Mutating a nanobody against a DUF2490 domain-containing protein

The target was a DUF2490 domain-containing protein from unclassified Flavobacteriales.

Target sequence: MKVNRNLLFILILLPFFCNSQVVSDAKLRAGATINKKLGDFEISLSPELRFDENISHLNKFYIEIGGKYKIIKGLSAKLNYRFDRNNDYETQNYDLNHRIDIGVSYKYKIQKFQIGVRTKIQSKTEQSRQSNPTFSRNKFSVRYKLNSSISPYTAYEFYYQFNDRQIINRNRFYLGIKLKVNSNSSIKGYYLYENKFNVINPKHNHIWAINYSIDI

Starting nanobody, numbered sequentially along the chain: QVQLQESGGGLVQAGGSLRLSCAASGTLSKNYDAGWYRQAPGKERELVASIDYNGRTDYADSVKGRFTISRDNAKNTVYLQMNSLKPEDTAVYYCAVLDFTKNRIYGAKYYWGQGTQVTVSS

Predicted starting complex, target first:
Amino acid sequence: MKVNRNLLFILILLPFFCNSQVVSDAKLRAGATINKKLGDFEISLSPELRFDENISHLNKFYIEIGGKYKIIKGLSAKLNYRFDRNNDYETQNYDLNHRIDIGVSYKYKIQKFQIGVRTKIQSKTEQSRQSNPTFSRNKFSVRYKLNSSISPYTAYEFYYQFNDRQIINRNRFYLGIKLKVNSNSSIKGYYLYENKFNVINPKHNHIWAINYSIDI
Amino acid sequence: QVQLQESGGGLVQAGGSLRLSCAASGTLSKNYDAGWYRQAPGKERELVASIDYNGRTDYADSVKGRFTISRDNAKNTVYLQMNSLKPEDTAVYYCAVLDFTKNRIYGAKYYWGQGTQVTVSS
């Protein structure tokens, strides 16, 4: 009862806030993740859609297949392959790209907090430049278990590029909420501020995202 | 440490051509990226062309096929050849250089020119 009134009040206010702060380059990500545990292994399938131009244009869609292995409590390794289609500026066609990444993550719980560190190496084909930019992506996160269903979180991530300039040229700040829907599913919504720097065309991106996750 | 001077702007009729030059005074490393930006009245500055230290180029969709960026490392000069000019190309054009040093992991230095006016009459 109280949750419904508070949710309604928040929903009424959202349009006023969003309308007053809409920018021309607002971006949206919407996706899902399906997980299956097989002992110490977990297999995942993750489709996602990405929109730009004030959510008016589909910029990218992809499917990602992943495998995760629990090394010890809190420590895991993950290997992902992503197949994506990106919008091409010139042809109105979507370019095909492939991405692979491998990484490790560590999570540590203390009371209601979960602290996370993840590092991965990522390489992706770029059709237009005939190159494979390769990054180290290093993410630090804190999640707070407000109650059994609601966990706000924040994270910071930076990118180091190995090829060409060998320089840090991107960072990301995350602010979001994880909502447990039932024992095997959850919804994550977040805001992501992305800063691209040490490049000839530096950019600041404002990204809103929603992801539905289910364990089968 | 580096100053950029643009030249080659002016008034031209639609369909005409101009060549912009950006000359650097001072010492640039051989490891720099360069670009040309433009800003029309009442609009935000936009990147129209870029060239990296390996000579790879990229162009905005609105100028692709009409503009060509090039560089002469011996003269530390960057060029923008603009053909088939349209009234929509009217803007102040700025040269930008991103200069990297071997000892800087976190940063490179951005240098900006003062700008040169390009006016395309119909």

All structures and binding effects here were predicted rather than measured, and may be mistaken.

Trial 1. Leu98 to Val and Phe100 to Tyr, both in CDR3, together outperformed the starting design in silico and gave the new reference. The smaller Val98 kept contact with target Ile200 but gave up Asn198 and Val199. Tyr100 still lay against target Arg165 and Ile167, and added hydrogen bonds to Arg165 and the Asn198 backbone. Its hydroxyl plausibly helped, though neither mutation was tested alone.

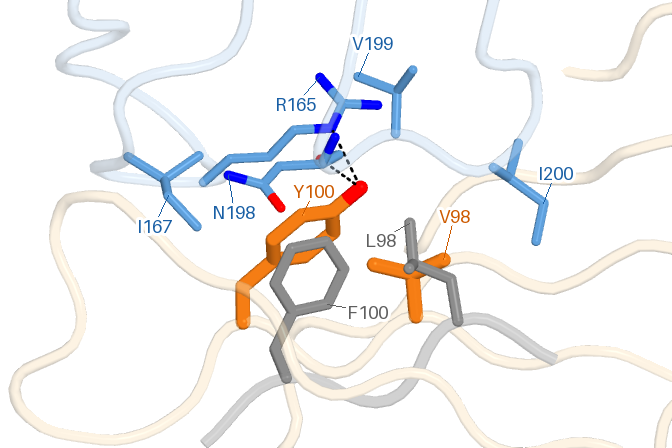
Phe100 to Tyr and Leu98 to Val (old side chains gray, new orange), with target Arg165, Ile167 and Asn198 through Ile200 in blue. The close-ups each come from a single predicted structure, whose polar contacts are dashed; the text goes by what most predictions agree on, which may be fewer bonds.

Trial 2. Gly107 to Tyr, in CDR3, underperformed the reference by a wide margin. The glycine had only grazed target Ile167 and Asn198, and the variant could not be placed reliably. A rigid ring may not fit there.

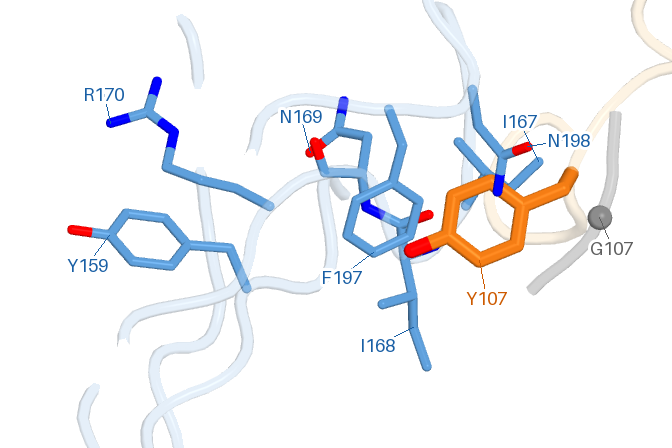
Gly107 to Tyr, overlaid on the reference pose near target Ile167 and Asn198.

Trial 3. With Tyr100 to Phe and Ile105 to Leu in CDR3, the design underperformed. Leu105 preserved the packing against target Tyr160 and the backbone hydrogen bond with Ile168. Phe100 lost the hydrogen bonds to target Arg165 and Asn198, making the missing hydroxyl the likelier cause.

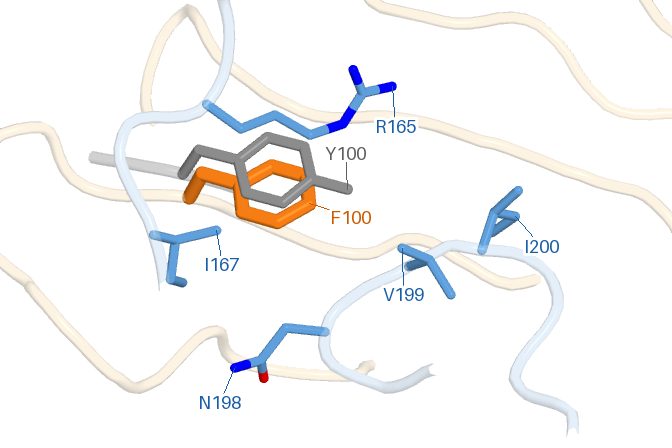
Tyr100 to Phe, beside target Arg165, Ile167 and Asn198.

Trial 4. The CDR3 pair Val98 to Leu and Ala108 to Gly underperformed badly. Leu98 regained its wider contacts, but Gly108 lost alanine's packing and backbone hydrogen bond with target Asn198. Binder Tyr106 also lost its bond to that residue, suggesting that a flexible glycine loosened the loop.

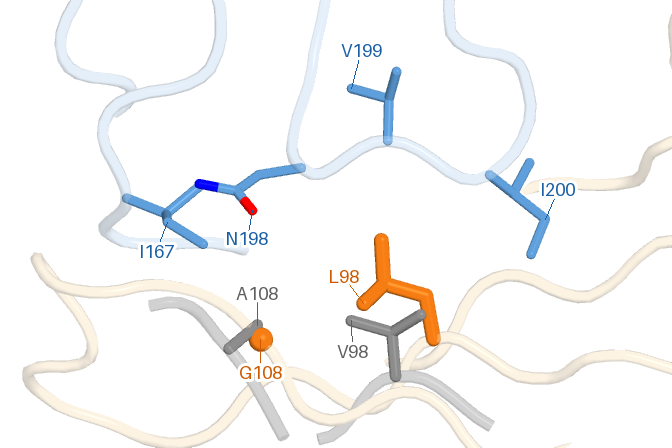
Val98 to Leu and Ala108 to Gly, with target Ile167 and Asn198 through Ile200.

Trial 5. Tyr53 to Leu, in CDR2, outperformed the reference in silico and was carried forward. Leucine stayed against target Asp164 without tyrosine's hydrogen bond, while binder Asp52 gained a salt bridge to target Arg165. The smaller side chain may have let the loop settle more favorably.

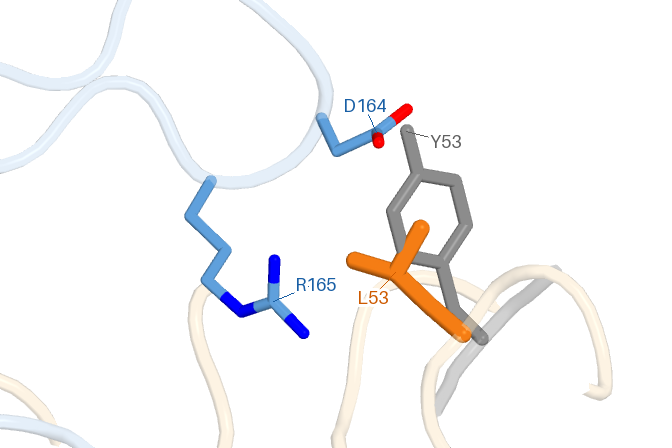
Tyr53 to Leu near target Asp164 and Arg165, with the old binder overlaid on the new pose.

Trial 6. Combining Ala96 to Val with Tyr110 to Ser in CDR3 made the design underperform sharply. Val96 reached target Ile200, but Ser110 lost tyrosine's packing and hydrogen bonds at target Asn198 and Val199, probably because it was too short. Binder Asp52 and Arg56 lost contacts too.

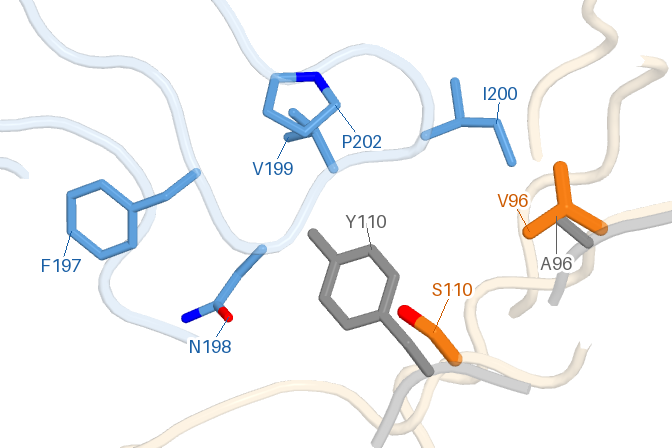
Tyr110 to Ser and Ala96 to Val, with target Asn198, Val199 and Ile200.

Trial 7. Asp52 to Ser and Asp58 to Glu, in CDR2, underperformed. Glu58 formed a salt bridge with target Arg129, but Ser52 gave up the one with Arg165. Binder Arg56 also left target Gln130 and Ser131 and lay near Arg165, where the positive charges may have repelled each other.

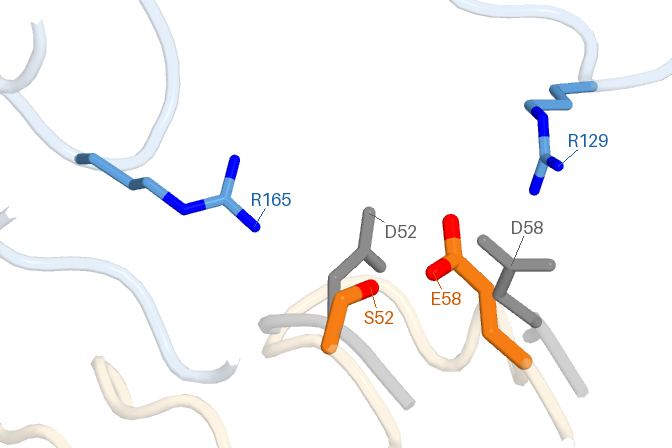
Asp52 to Ser and Asp58 to Glu, with target Arg129 and Arg165.

Trial 8. Changing CDR3's Tyr100 to Asp produced a variant that greatly underperformed. No dependable pose emerged. An acid might seem a good partner for target Arg165, but it presumably could not replace a ring that also covered Ile167 and carried a hydroxyl to the Asn198 backbone.

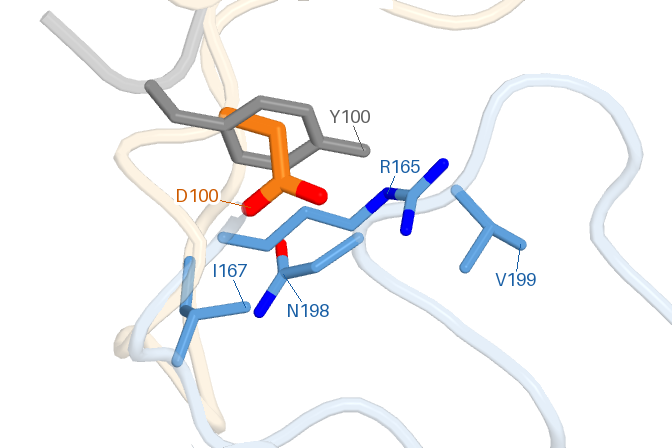
Tyr100 to Asp, overlaid on the reference pose near target Arg165, Ile167 and Asn198.

Trial 9. Asp33 to Phe in CDR1, with Asp58 to Gly in CDR2, underperformed heavily. Asp33 had formed a salt bridge with target Arg165, whereas Asp58 had only brushed target Arg129. Losing the bridge was a plausible cause, but the modelled complex was too uncertain to confirm it.

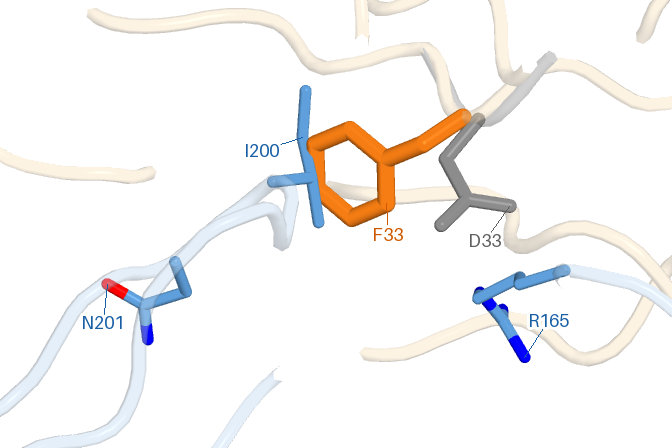
Asp33 to Phe, overlaid on the reference pose near target Arg165, Ile200 and Asn201.

Trial 10. Gly107 to Pro underperformed in silico. Like glycine, proline hardly met target Ile167 and Asn198. Binder Asn31, Asn54 and Lys64 gained contacts, but Arg56 lost some, and Ile105 lost its backbone hydrogen bond with target Ile168. Proline's restricted backbone may have distorted CDR3.

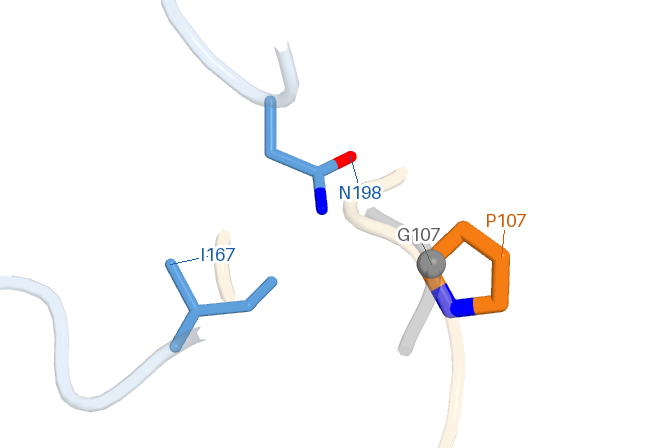
Gly107 to Pro, beside target Ile167 and Asn198.

Trial 11. Ala96 to Ile, in CDR3, roughly matched the reference and was not kept. The larger side chain rested against target Ile200, while binder Ile105 lost its backbone bond with target Ile168. The two effects may have cancelled.

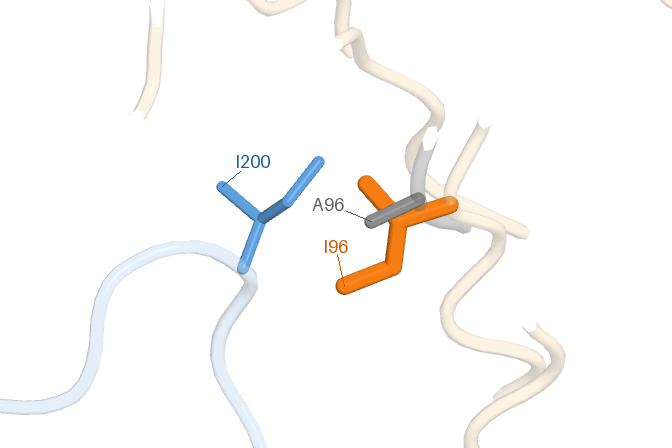
Ala96 to Ile, beside target Ile200.

Trial 12. A variant carrying Leu53 to Glu in CDR2 and Tyr110 to Asn in CDR3 underperformed severely. Glu53 put a negative charge beside target Asp164, and Asn110 lost tyrosine's hold on target Asn198 and Val199. Repulsion, lost contact or both could have been responsible.

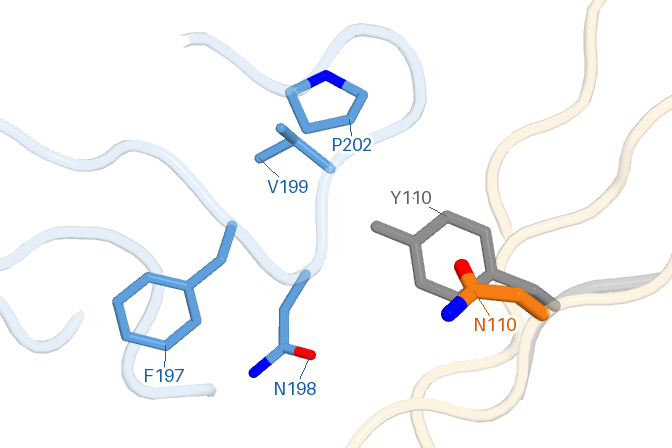
Tyr110 to Asn, with target Phe197, Asn198, Val199 and Pro202.

Trial 13. Asn31 to Arg in CDR1 and Gly107 to Arg in CDR3 outperformed the reference in silico, and both were kept. Asn31 had scarcely reached target Asp164, whereas the longer Arg31 hydrogen-bonded to the backbone of Asp164 and Arg165. Arg107 added little contact, and the design lost binder Asp52's salt bridge and Ile105's packing on target Ile168. The contacts pointed to Arg31, although its effect was not isolated.

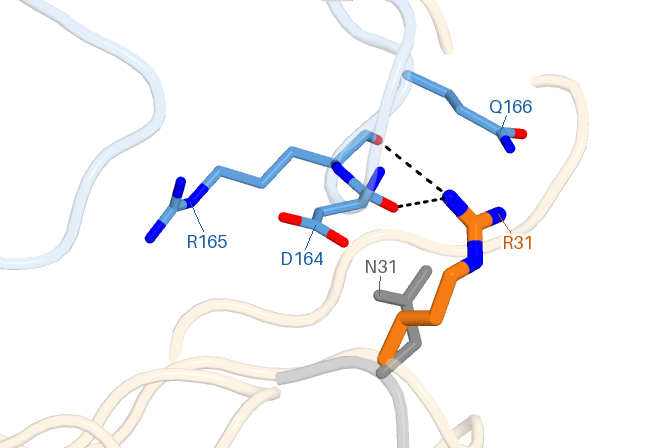
Asn31 to Arg, with target Asp164, Arg165 and Gln166.

Trial 14. Arg107 to Tyr greatly underperformed the new reference. Arginine had only skimmed target Ile167 and Asn198, and tyrosine again left no trustworthy pose. Since a long, flexible arginine was tolerated, shape seemed to matter more here than size alone.

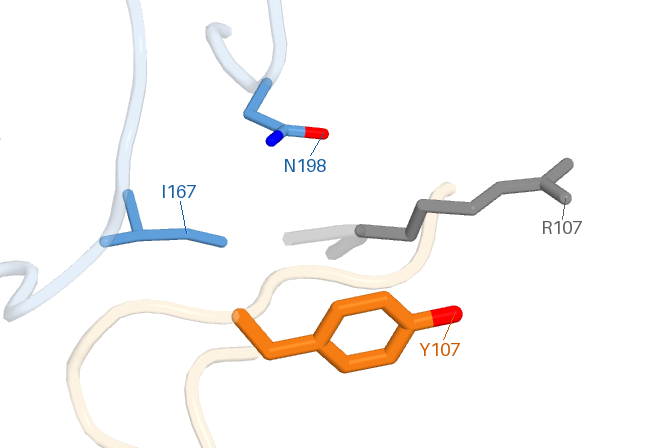
Arg107 to Tyr, overlaid on the reference pose near target Ile167 and Asn198.

Trial 15. Arg56 to Tyr, in CDR2, performed on a par with the reference, which stayed in place. Tyrosine lay against target Ser128 and Arg129 but lacked arginine's hydrogen bonds to the Arg129 and Gln130 backbone. Binder Asp52 regained its salt bridge with target Arg165, perhaps compensating.

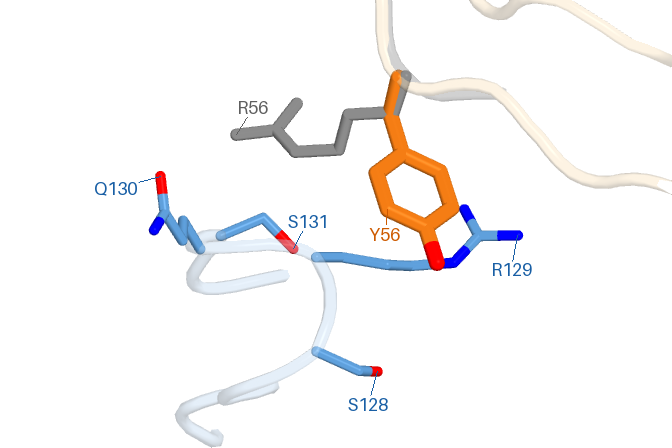
Arg56 to Tyr, with target Ser128 through Ser131.

Trial 16. Pairing Asn54 to Thr with Arg56 to Tyr also made little difference, and neither was retained. Tyr56 and Asp52 behaved as in the previous trial, while Thr54 lost asparagine's hydrogen bond to target Asp164. That CDR2 bond appeared dispensable in this setting.

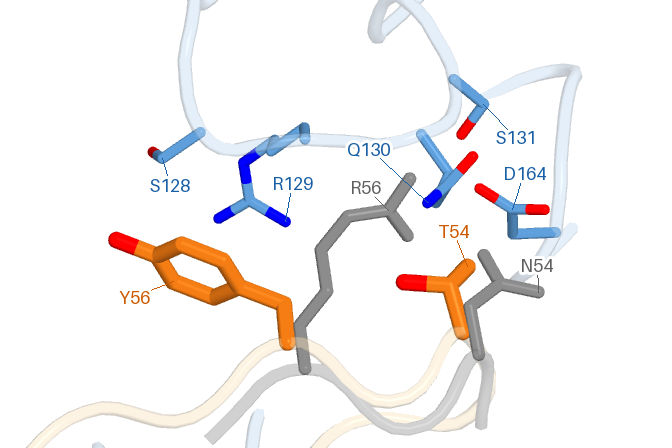
Arg56 to Tyr and Asn54 to Thr, with target Ser128 through Ser131 and Asp164.

Trial 17. Tyr110 to His came out about level in silico and was not adopted. Histidine lost the hydrogen bonds to the backbone of target Asn198 and Val199 and touched them only lightly. Those bonds therefore seemed inessential. A ring may have sufficed, or the accompanying mutations may have driven the losses in trials 6 and 12.

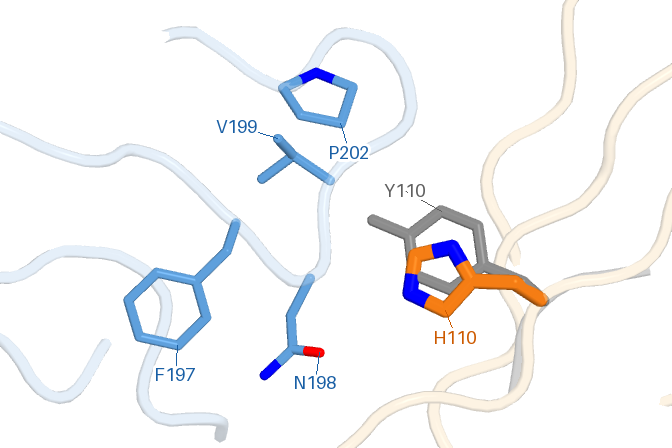
Tyr110 to His, with target Phe197, Asn198, Val199 and Pro202.

Trial 18. Asp58 to Ser in CDR2 and Tyr106 to Asp in CDR3 underperformed by a large margin. In the reference, Asp58 formed a salt bridge with target Arg129, while Tyr106 lay against target Ile168 and bonded through its backbone to Asn198. Removing the charge or the ring could have hurt, but there was no reliable pose to interpret.

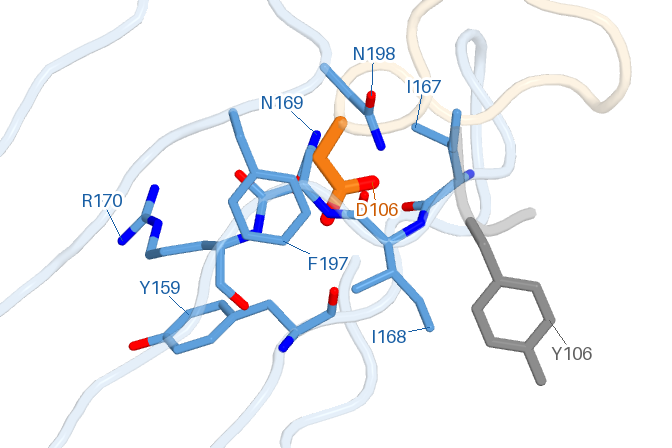
Tyr106 to Asp, overlaid on the reference pose near target Ile168 and Asn198.

The best design came from trial 13 and carried Asn31 to Arg, Tyr53 to Leu, Leu98 to Val, Phe100 to Tyr and Gly107 to Arg. It far outperformed the start in silico, and its interface was predicted with moderate confidence.

Final sequence: QVQLQESGGGLVQAGGSLRLSCAASGTLSKRYDAGWYRQAPGKERELVASIDLNGRTDYADSVKGRFTISRDNAKNTVYLQMNSLKPEDTAVYYCAVVDYTKNRIYRAKYYWGQGTQVTVSS

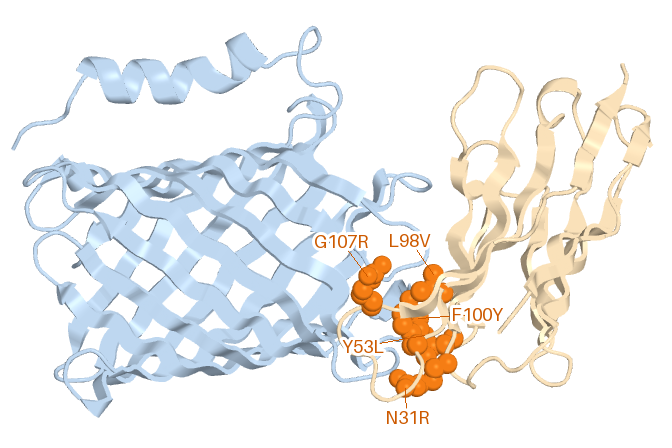
The final complex, with the target pale blue, the binder pale orange and the mutated side chains as orange spheres.

The predictions favored a binder whose CDR3 engaged target Ile167, Ile168 and Asn198 through Ile200. At binder position 100 they preferred tyrosine, which offered both a ring and a hydroxyl. Val98 supplied compact hydrophobic packing, Ile105, Tyr106 and Ala108 combined packing with backbone hydrogen bonds, and position 110 accepted tyrosine or histidine. Binder Tyr37, Leu47 and Ser50 met target Ile200 and Asn201 but were never varied.

Around the target's charged residues, the favored design set Asp33 against target Arg165, Asp58 against target Arg129 and an uncharged Leu53 against target Asp164, with a long hydrogen-bond donor, Arg31, reaching the nearby backbone. Binder positions 54 and 56 were more forgiving.

The clearest things to avoid in the binder were aspartate at 100 and tyrosine or proline at 107. Paired mutations also argued, less directly, against glycine at 108, an acid at 53 or 106, small polar residues at 110, and removing the acids that faced the target's arginines.